User: The target is small ribosomal subunit protein bS18 from Actinomycetes.

Target sequence: MPSERRTRDRKPPRRFANPLGEADHVDYKDVDLLRRFLSEKGKIRSRRVTRITARQQRLVAAAVKNAREMALLPYPGPHSGR

Starting nanobody, numbered sequentially: EVQLVESGGGLVQPGGSLRLSCAASGRTFSILIMAWFRQAPGQEREFVAGINWKTGFPLYADSVRGRFTNSRDNSKNTLYLQMNSLRAEDTAVYYCAAITRYTYASGSIDKYFQYWGQGTLVTVSS

Co-folded model of the target and the binder:
């Protein structure tokens, strides 16, 4: 059965498209970009929030790990280096 | 209060090799990251290679991956850059840099580094 018209009519428009588009590489040195995928506590946001693909999520996670290893991003928790 | 001194630069032919050294002194216990940057005339300073000073975990710019090797000798507080398969575009002044504490910065990653050496010139020319 088709869903109710109110449910289908409330489907969000595509203006919340994937912010990475079709990118298949994420540079750990682009720290400004990486921060857009972190919460205020420094945790990587879920895909439901970021709207990127599962593959892109793994690329972001790897880049964030590298950036943290280089002291470019903090580890989660209380702010370090403040 | 951390001092960094680079050495090992010089003239080398394309395809050749060179090893740079960066000796750290002063409050070296505070060093978190050591890295190499380079700057060619008329260009922005660019990241080349970095190393987590505590773990030894290295990271490289894509342009040097597979050709350059970053390593450390913690007993001498010295960072090394082994540069193989050198190309004309590798010609630059190479700078050693250190992070001693995390700070927030925006833009290029060179702004995260608190201490810098004076640089050593590498010229790759036939």
């Amino acid at each position: 059965m088709p869903s109710e018209r109110r449910t289908r009519d409330r489907k969000p428009p595509r203006r919340f498209a994937n912010p990475l588009g079709e990118a298949d590489h994420v540079d750990y040195k682009d720290v400004d970009l990486l921060r857009r995928f972190l919460s205020e506590k420094g945790k990587i946001r879920s895909r439901r929030v970021t709207r990127i693909t599962a593959r892109q999520q793994r690329l972001v996670a790897a880049a964030v790990k590298n950036a943290r290893e280089m002291a470019l991003l903090p580890y989660p928790g209380p702010h370090s280096g403040r | 209060e951390v001092q960094l001194v680079e050495s090992g630069g010089g003239l080398v032919q394309p395809g050749g090799s060179l090893r740079l050294s960066c000796a750290a002194s002063g409050r070296t216990f505070s060093i978190l990251i050591m890295a190499w940057f380079r700057q060619a005339p008329g260009q922005e300073r660019e990241f080349v290679a970095g190393i987590n000073w505590k773990t030894g975990f290295p990271l490289y710019a894509d342009s040097v991956r597979g050709r350059f090797t970053n390593s450390r000798d913690n007993s001498k507080n010295t960072l090394y850059l082994q540069m193989n398969s050198l190309r004309a575009e590798d010609t630059a002044v190479y700078y050693c840099a250190a992070i001693t504490r995390y700070t927030y910065a925006s833009g290029s990653i060179d702004k995260y580094f608190q201490y810098w050496g004076q640089g050593t010139l590498v010229t790759v020319s036939s």

All structures and effects here come from computation rather than experiment.

What does Phe57His/Tyr102His/Tyr112Ile do to the nanobody in the first round?

Reply: It is predicted to be strongly deleterious, leaving no reliable binding pose. In the parent, CDR2's Phe57 only grazes the target's Asn66. In CDR3, Tyr102 rests against the target's Leu72, Leu73 and Pro74, while Tyr112 touches Leu72 and hydrogen-bonds to Arg35. Losing both tyrosines plausibly costs hydrophobic contact, but no single mutation can be blamed.

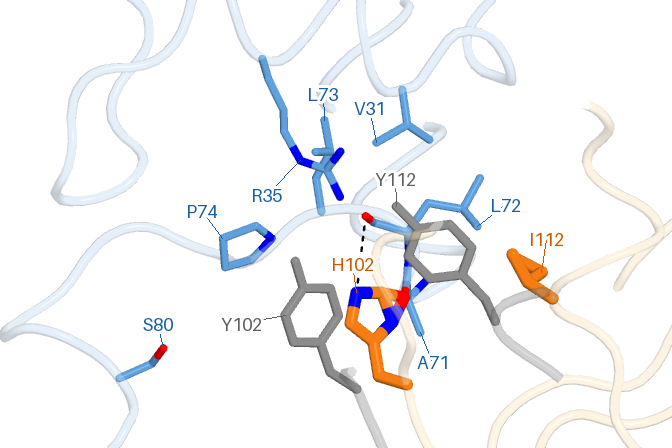
Tyr102His and Tyr112Ile near the target's Arg35, Leu72, Leu73 and Pro74, with old side chains gray, new ones orange and target residues blue. These views use one predicted model apiece and draw its polar contacts as dashes; the text goes by what most predictions agree on, which may be fewer bonds.

User: What about Leu59Phe in CDR2?

Reply: This variant is predicted to bind far more weakly. Leu59 nestles against the target's Tyr28, Asn66 and Met70, whereas phenylalanine yields no credible complex. The ring is hydrophobic too, but may be too large or rigid for that spot.

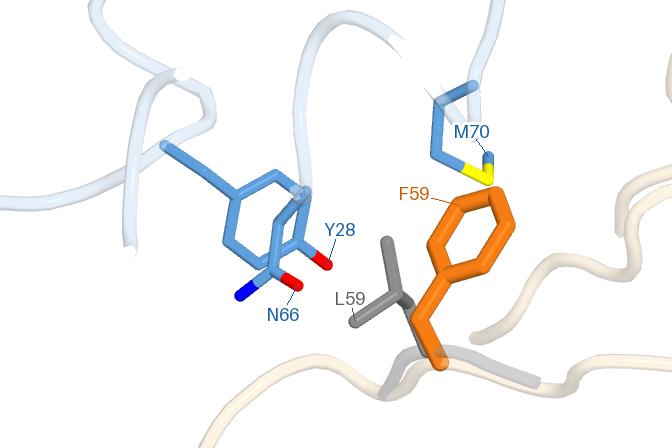
Leu59Phe laid onto the parent's pose, with the target's Tyr28, Asn66 and Met70.

User: How does Tyr104Arg fare in CDR3?

Reply: It is predicted to be beneficial and becomes the parent. Tyr104 lay against the target's Arg35. Arginine keeps that contact and also reaches the target's C-terminal Arg82, touching it and hydrogen-bonding to its backbone. That reach may outweigh the repulsion from placing a positive charge near Arg35. Elsewhere, the binder's Tyr112 gains contact with the target's Val31, and Ser106 loses its hydrogen bond to the target's Asp32.

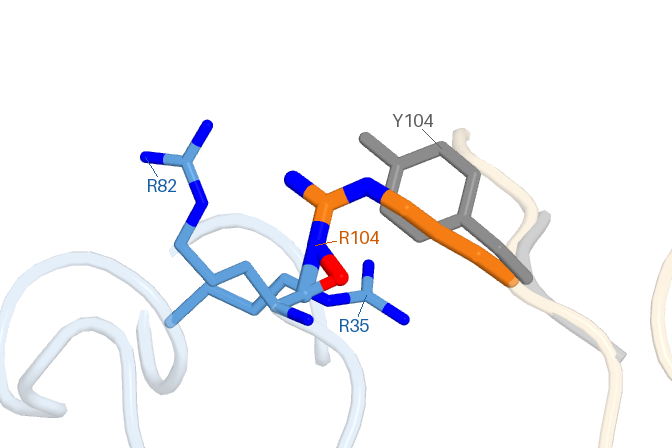
Tyr104Arg beside the target's Arg35 and Arg82.

User: With Arg104 in place, what happens with Asn52Phe?

Reply: It underperforms badly in silico. Asn52, in CDR2, hydrogen-bonds to the backbone of the target's Glu69. Phenylalanine cannot make that bond and needs more room, which may be why the complex has no dependable pose.

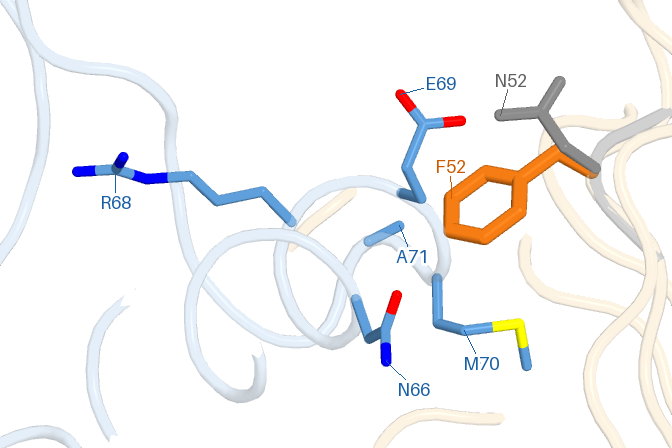
Asn52Phe superimposed on the parent's pose, near the target's Asn66, Glu69 and Met70.

User: And Ile99Leu?

Reply: The effect is predicted to be severely deleterious. Ile99, in CDR3, sits against the target's Ala71, and with leucine the binder has no convincing placement. The two side chains match in size, so isoleucine's branch near the backbone may matter for the fit or the loop's shape.

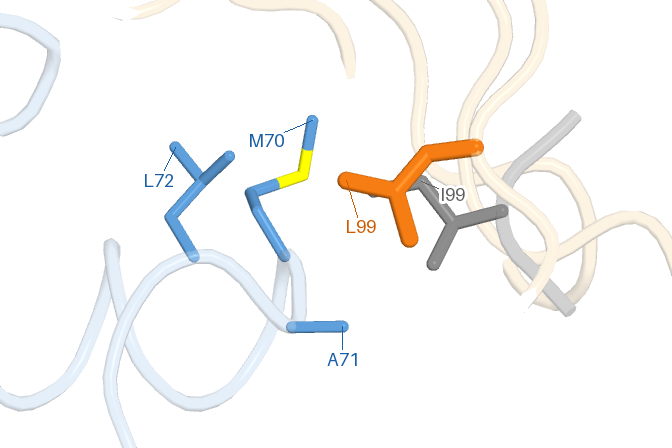
Ile99Leu with the target's Met70, Ala71 and Leu72.

User: What does Gly107Leu do?

Reply: It is predicted to weaken binding greatly, and no trustworthy pose emerges. Gly107, in CDR3, hydrogen-bonds through its backbone to the target's Asp32. Leucine has the same backbone groups, but its side chain could block that close approach or disfavor a turn that glycine adopts easily.

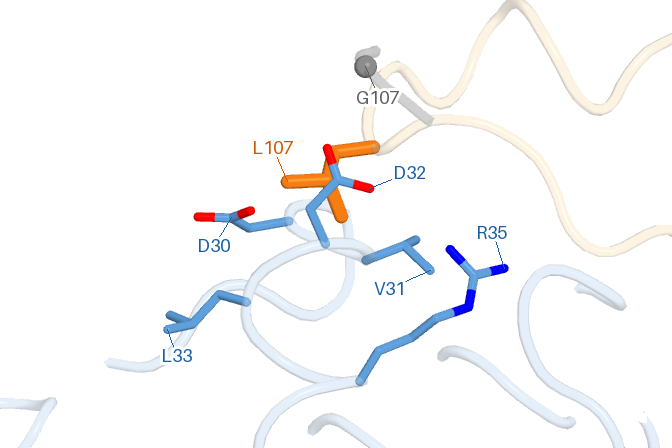
Gly107Leu overlaid on the parent's pose, near the target's Val31, Asp32 and Arg35.

User: How about Gly50Asp in CDR2?

Reply: It underperforms by a wide margin in silico. Gly50 just brushes the target's Met70, and the aspartate variant has no reliable pose. Glycine may be leaving room for the methionine, so a side chain here could crowd it, and a charge is a poor match for such a nonpolar neighbor.

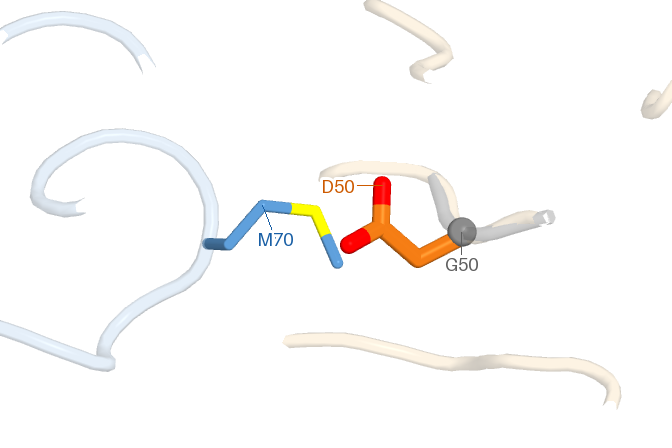
Gly50Asp placed on the parent's pose beside the target's Met70.

User: What comes of Tyr102Asn?

Reply: Binding is predicted to be much weaker. In this parent, Tyr102 covers the target's Leu72, Leu73 and Pro74 and hydrogen-bonds to Arg35. Asparagine gives up all of that and only skims Ala71, while the binder's Arg104 loses its bond to the backbone of Arg82. A short amide apparently cannot replace a ring that offers both a broad face and a polar tip.

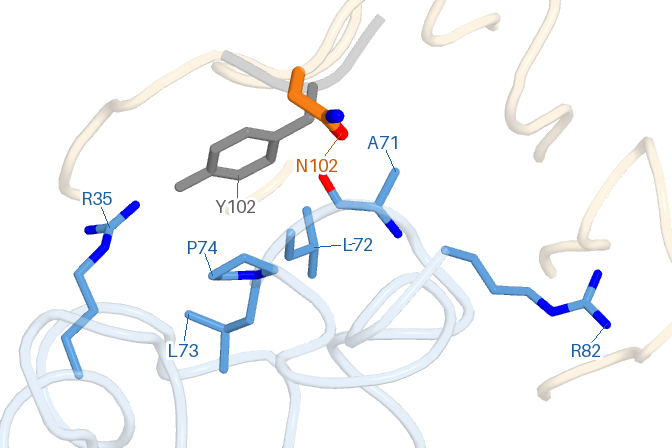
Tyr102Asn with the target's Arg35, Ala71, Leu72, Leu73 and Pro74.

User: What if a round combines Asn52Val/Arg104Leu/Ser106Leu?

Reply: The combination is predicted to be highly deleterious, with no credible complex. It removes the side chains that hydrogen-bond to the backbone of the target's Glu69 and Arg82, and puts leucine where Ser106 lightly touched the target's Asp32. Hydrophobic residues may suit these polar surroundings poorly, though their separate effects are unknown.

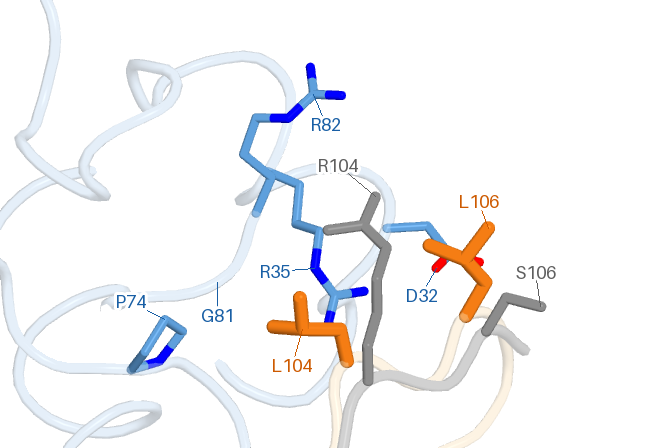
Arg104Leu and Ser106Leu laid onto the parent's pose, with the target's Asp32, Arg35 and Arg82.

User: How does Leu59Val compare with the parent?

Reply: It is predicted to bind far more weakly and has no well-defined pose. Valine may be too short to span the target's Tyr28, Asn66 and Met70 as leucine does. Since phenylalanine also fares badly, this site seems to require a particular size and shape.

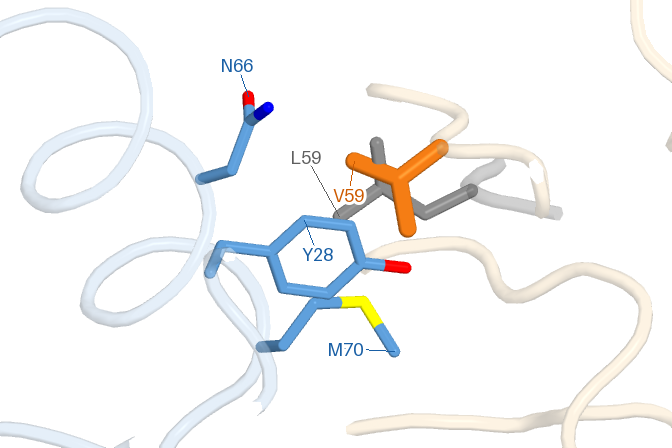
Leu59Val facing the target's Tyr28, Asn66 and Met70.

User: What about Leu32Gln/Thr55Ser/Thr100Val?

Reply: This variant outperforms the parent in silico, and all three mutations carry forward. In CDR1, the binder's Leu32 had no consistent target contact, and glutamine just grazes the target's Ala71. CDR2 position 55 brushes the target's Glu69 as either threonine or serine, and CDR3 position 100 makes no lasting contact either way. These contacts do not explain the gain, and no one mutation can take the credit.

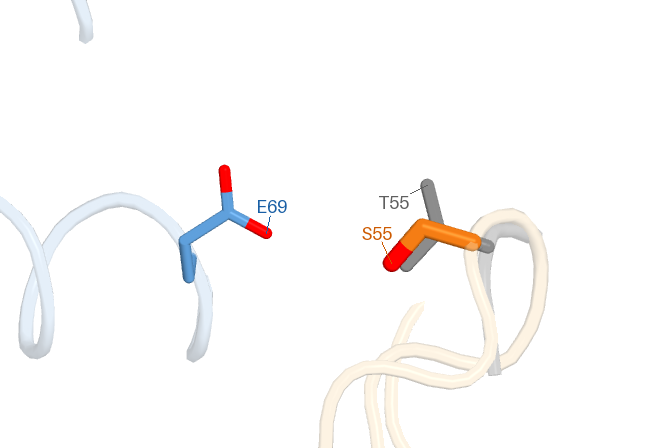
Thr55Ser beside the target's Glu69.

User: On that parent, what does Ile33Thr do?

Reply: It is predicted to bind more tightly and becomes the new parent. Ile33, in CDR1, lay against the target's Met70 and Ala71. Threonine gives up Ala71 but still touches Met70 and now hydrogen-bonds to its backbone. The binder's Asn52 also gains a hydrogen bond to the Glu69 side chain, and the backbone of framework Tyr60 gains one to the target's Tyr28. A smaller branched residue with a hydroxyl probably lets the surfaces settle together while satisfying a backbone polar group.

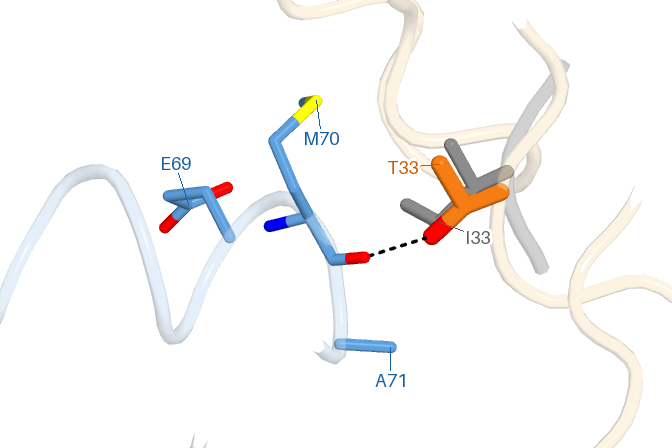
Ile33Thr with the target's Glu69, Met70 and Ala71.

User: And Tyr102Ala?

Reply: It is predicted to be deleterious. Tyr102 now hydrogen-bonds to the target's Arg35 and the backbone of Arg82, besides covering Leu72, Leu73 and Pro74. Alanine makes only faint contact with Ala71. The binder's Arg104 regains a bond to Arg82's backbone that this parent lacks, which may soften the loss. The drop is smaller than with asparagine, but the parents differ, and both results point to the value of the tyrosine.

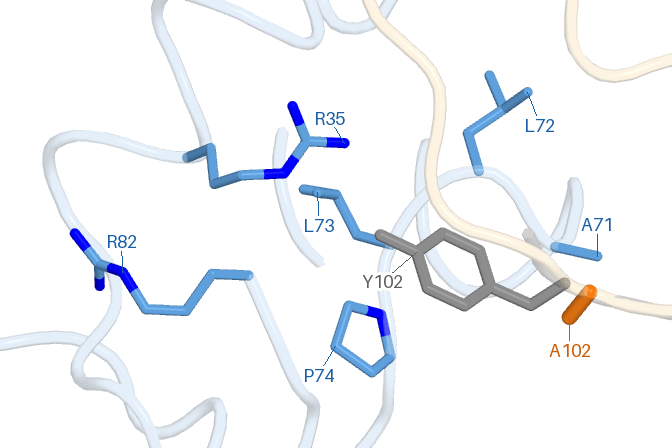
Tyr102Ala near the target's Arg35, Leu72, Leu73, Pro74 and Arg82.

User: What is the result of Leu59Phe/Ser106Phe/Gly107Phe?

Reply: It underperforms heavily in silico, with no dependable pose. One ring replaces the leucine against the target's Tyr28, Asn66 and Met70. The others land beside the target's Asp32, which Ser106 brushed and Gly107 bonded through its backbone. Leu59Phe was very damaging alone in an earlier parent and could be enough here, so this round says little about the other two.

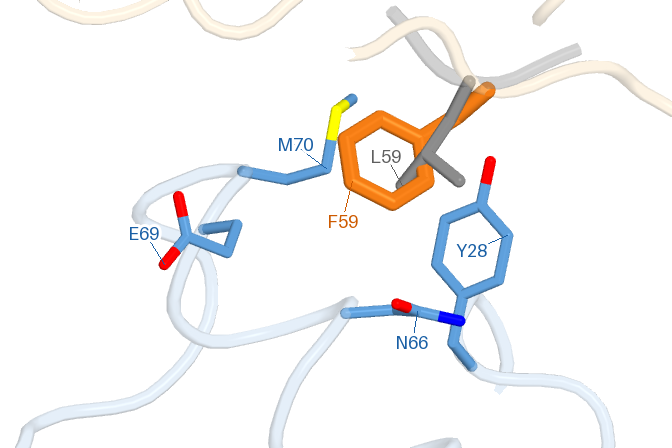
Leu59Phe with the target's Tyr28, Asn66, Glu69 and Met70.

User: How does Gly50Leu fare?

Reply: It is predicted to be strongly deleterious. Where glycine scarcely met the target's Met70, leucine presses against both Met70 and Tyr28. The binder's Gln32, Asn52 and Leu59 gain contacts with the target's Ala71, Met70 and Lys29, respectively. However, Asn52 loses its bond to Glu69's backbone, Phe57 loses contact with Glu69, and Leu59 leaves Asn66. The added bulk seems to shift CDR2 out of position. Together with the aspartate result, this suggests the site needs empty space.

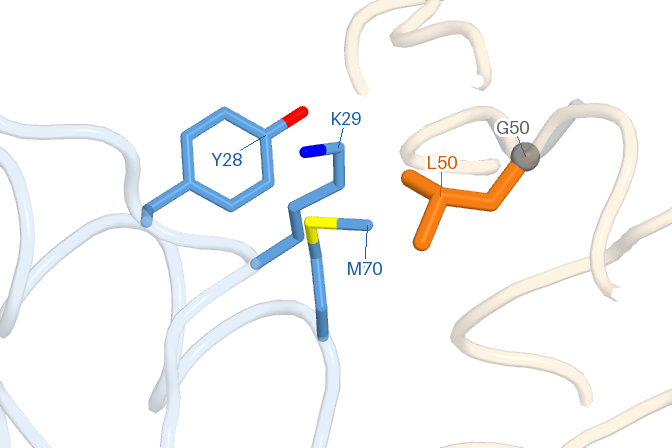
Gly50Leu with the parent laid onto the variant's pose, near the target's Tyr28, Lys29 and Met70.

User: What about its neighbor, with Ile51Met?

Reply: That is predicted to be neutral, and the parent is kept. Both side chains make only marginal contact with the target's Met70, so this hydrophobic swap probably changes little that the target encounters.

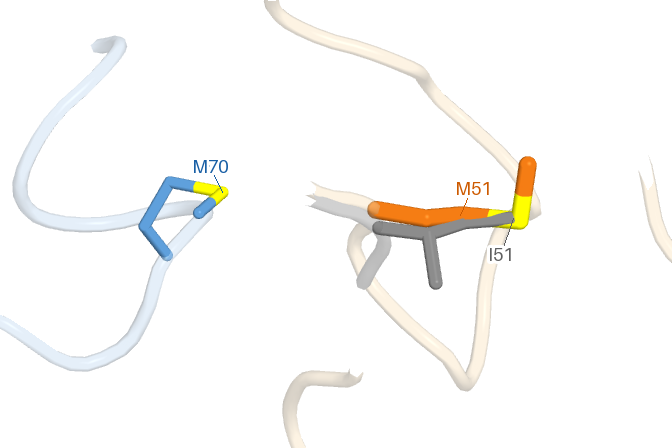
Ile51Met near the target's Met70.

User: What does Ile109Trp do in CDR3?

Reply: It is predicted to bind much more weakly. Ile109 touches the target's Lys29 and Leu72. Tryptophan keeps both, adds Tyr28 and Val31, and hydrogen-bonds to the backbone of Tyr28 and Lys29. Meanwhile, the binder's Tyr102 loses its bond to Arg82's backbone, and Arg104 moves away from Arg82. The large ring may displace the rest of CDR3, though the contacts alone do not account for so large a drop.

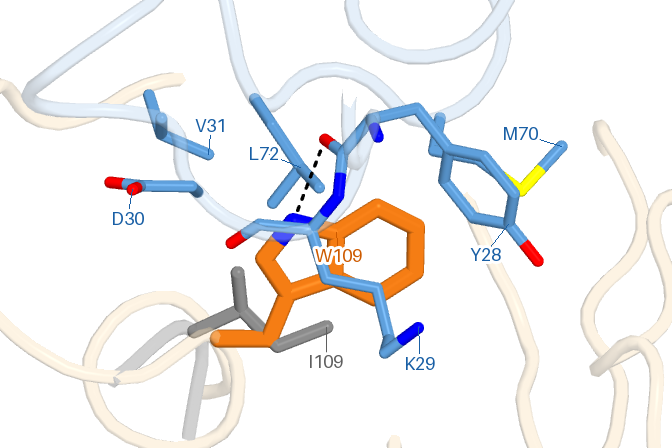
Ile109Trp among the target's Tyr28, Lys29, Val31 and Leu72.

User: Which design is best overall?

Reply: The one carrying Leu32Gln/Ile33Thr/Thr55Ser/Thr100Val/Tyr104Arg. It far outperforms the starting nanobody in silico, and its interface is modelled with confidence.

Its sequence: EVQLVESGGGLVQPGGSLRLSCAASGRTFSIQTMAWFRQAPGQEREFVAGINWKSGFPLYADSVRGRFTNSRDNSKNTLYLQMNSLRAEDTAVYYCAAIVRYTRASGSIDKYFQYWGQGTLVTVSS

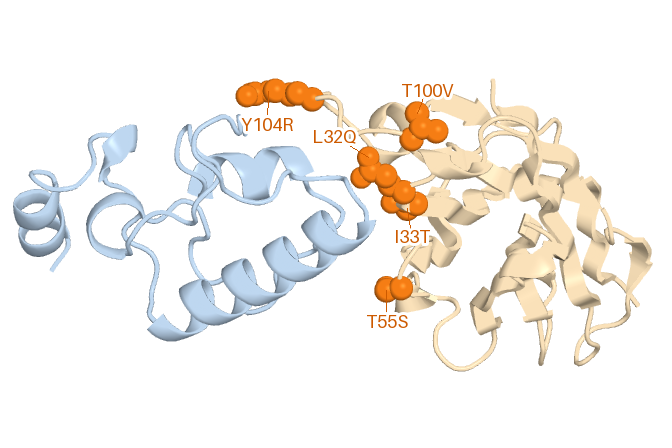
The whole final complex, with the target pale blue, the binder pale orange and side chains that differ from the start as orange spheres.

User: So what does this target want from a binder?

Reply: The predictions favor closely fitted hydrophobic contacts supported by hydrogen bonds, many of them to the target's backbone. Around the target's Tyr28 and its stretch from Asn66 to Ala71, they favor leucine at binder position 59, isoleucine at 99 and glycine at 50. Compact polar residues, Thr33 and Asn52, suit the backbone of Met70 and Glu69.

In CDR3, the predictions favor tyrosine at 102 to cover the target's Leu72, Leu73 and Pro74 while bonding to Arg35. Tyr112 also links Leu72 and Arg35, though it is never changed alone. Arginine is preferred over tyrosine at 104 despite the nearby positive charges, glycine suits 107 beside the target's Asp32, and isoleucine suits 109 against Lys29 and Leu72.

They disfavor added bulk at 50, 52, 107 and 109, small residues at 102, and even conservative swaps at 59 and 99. Extra contacts at one position are no guarantee of tighter predicted binding, especially when neighboring hydrogen bonds are lost.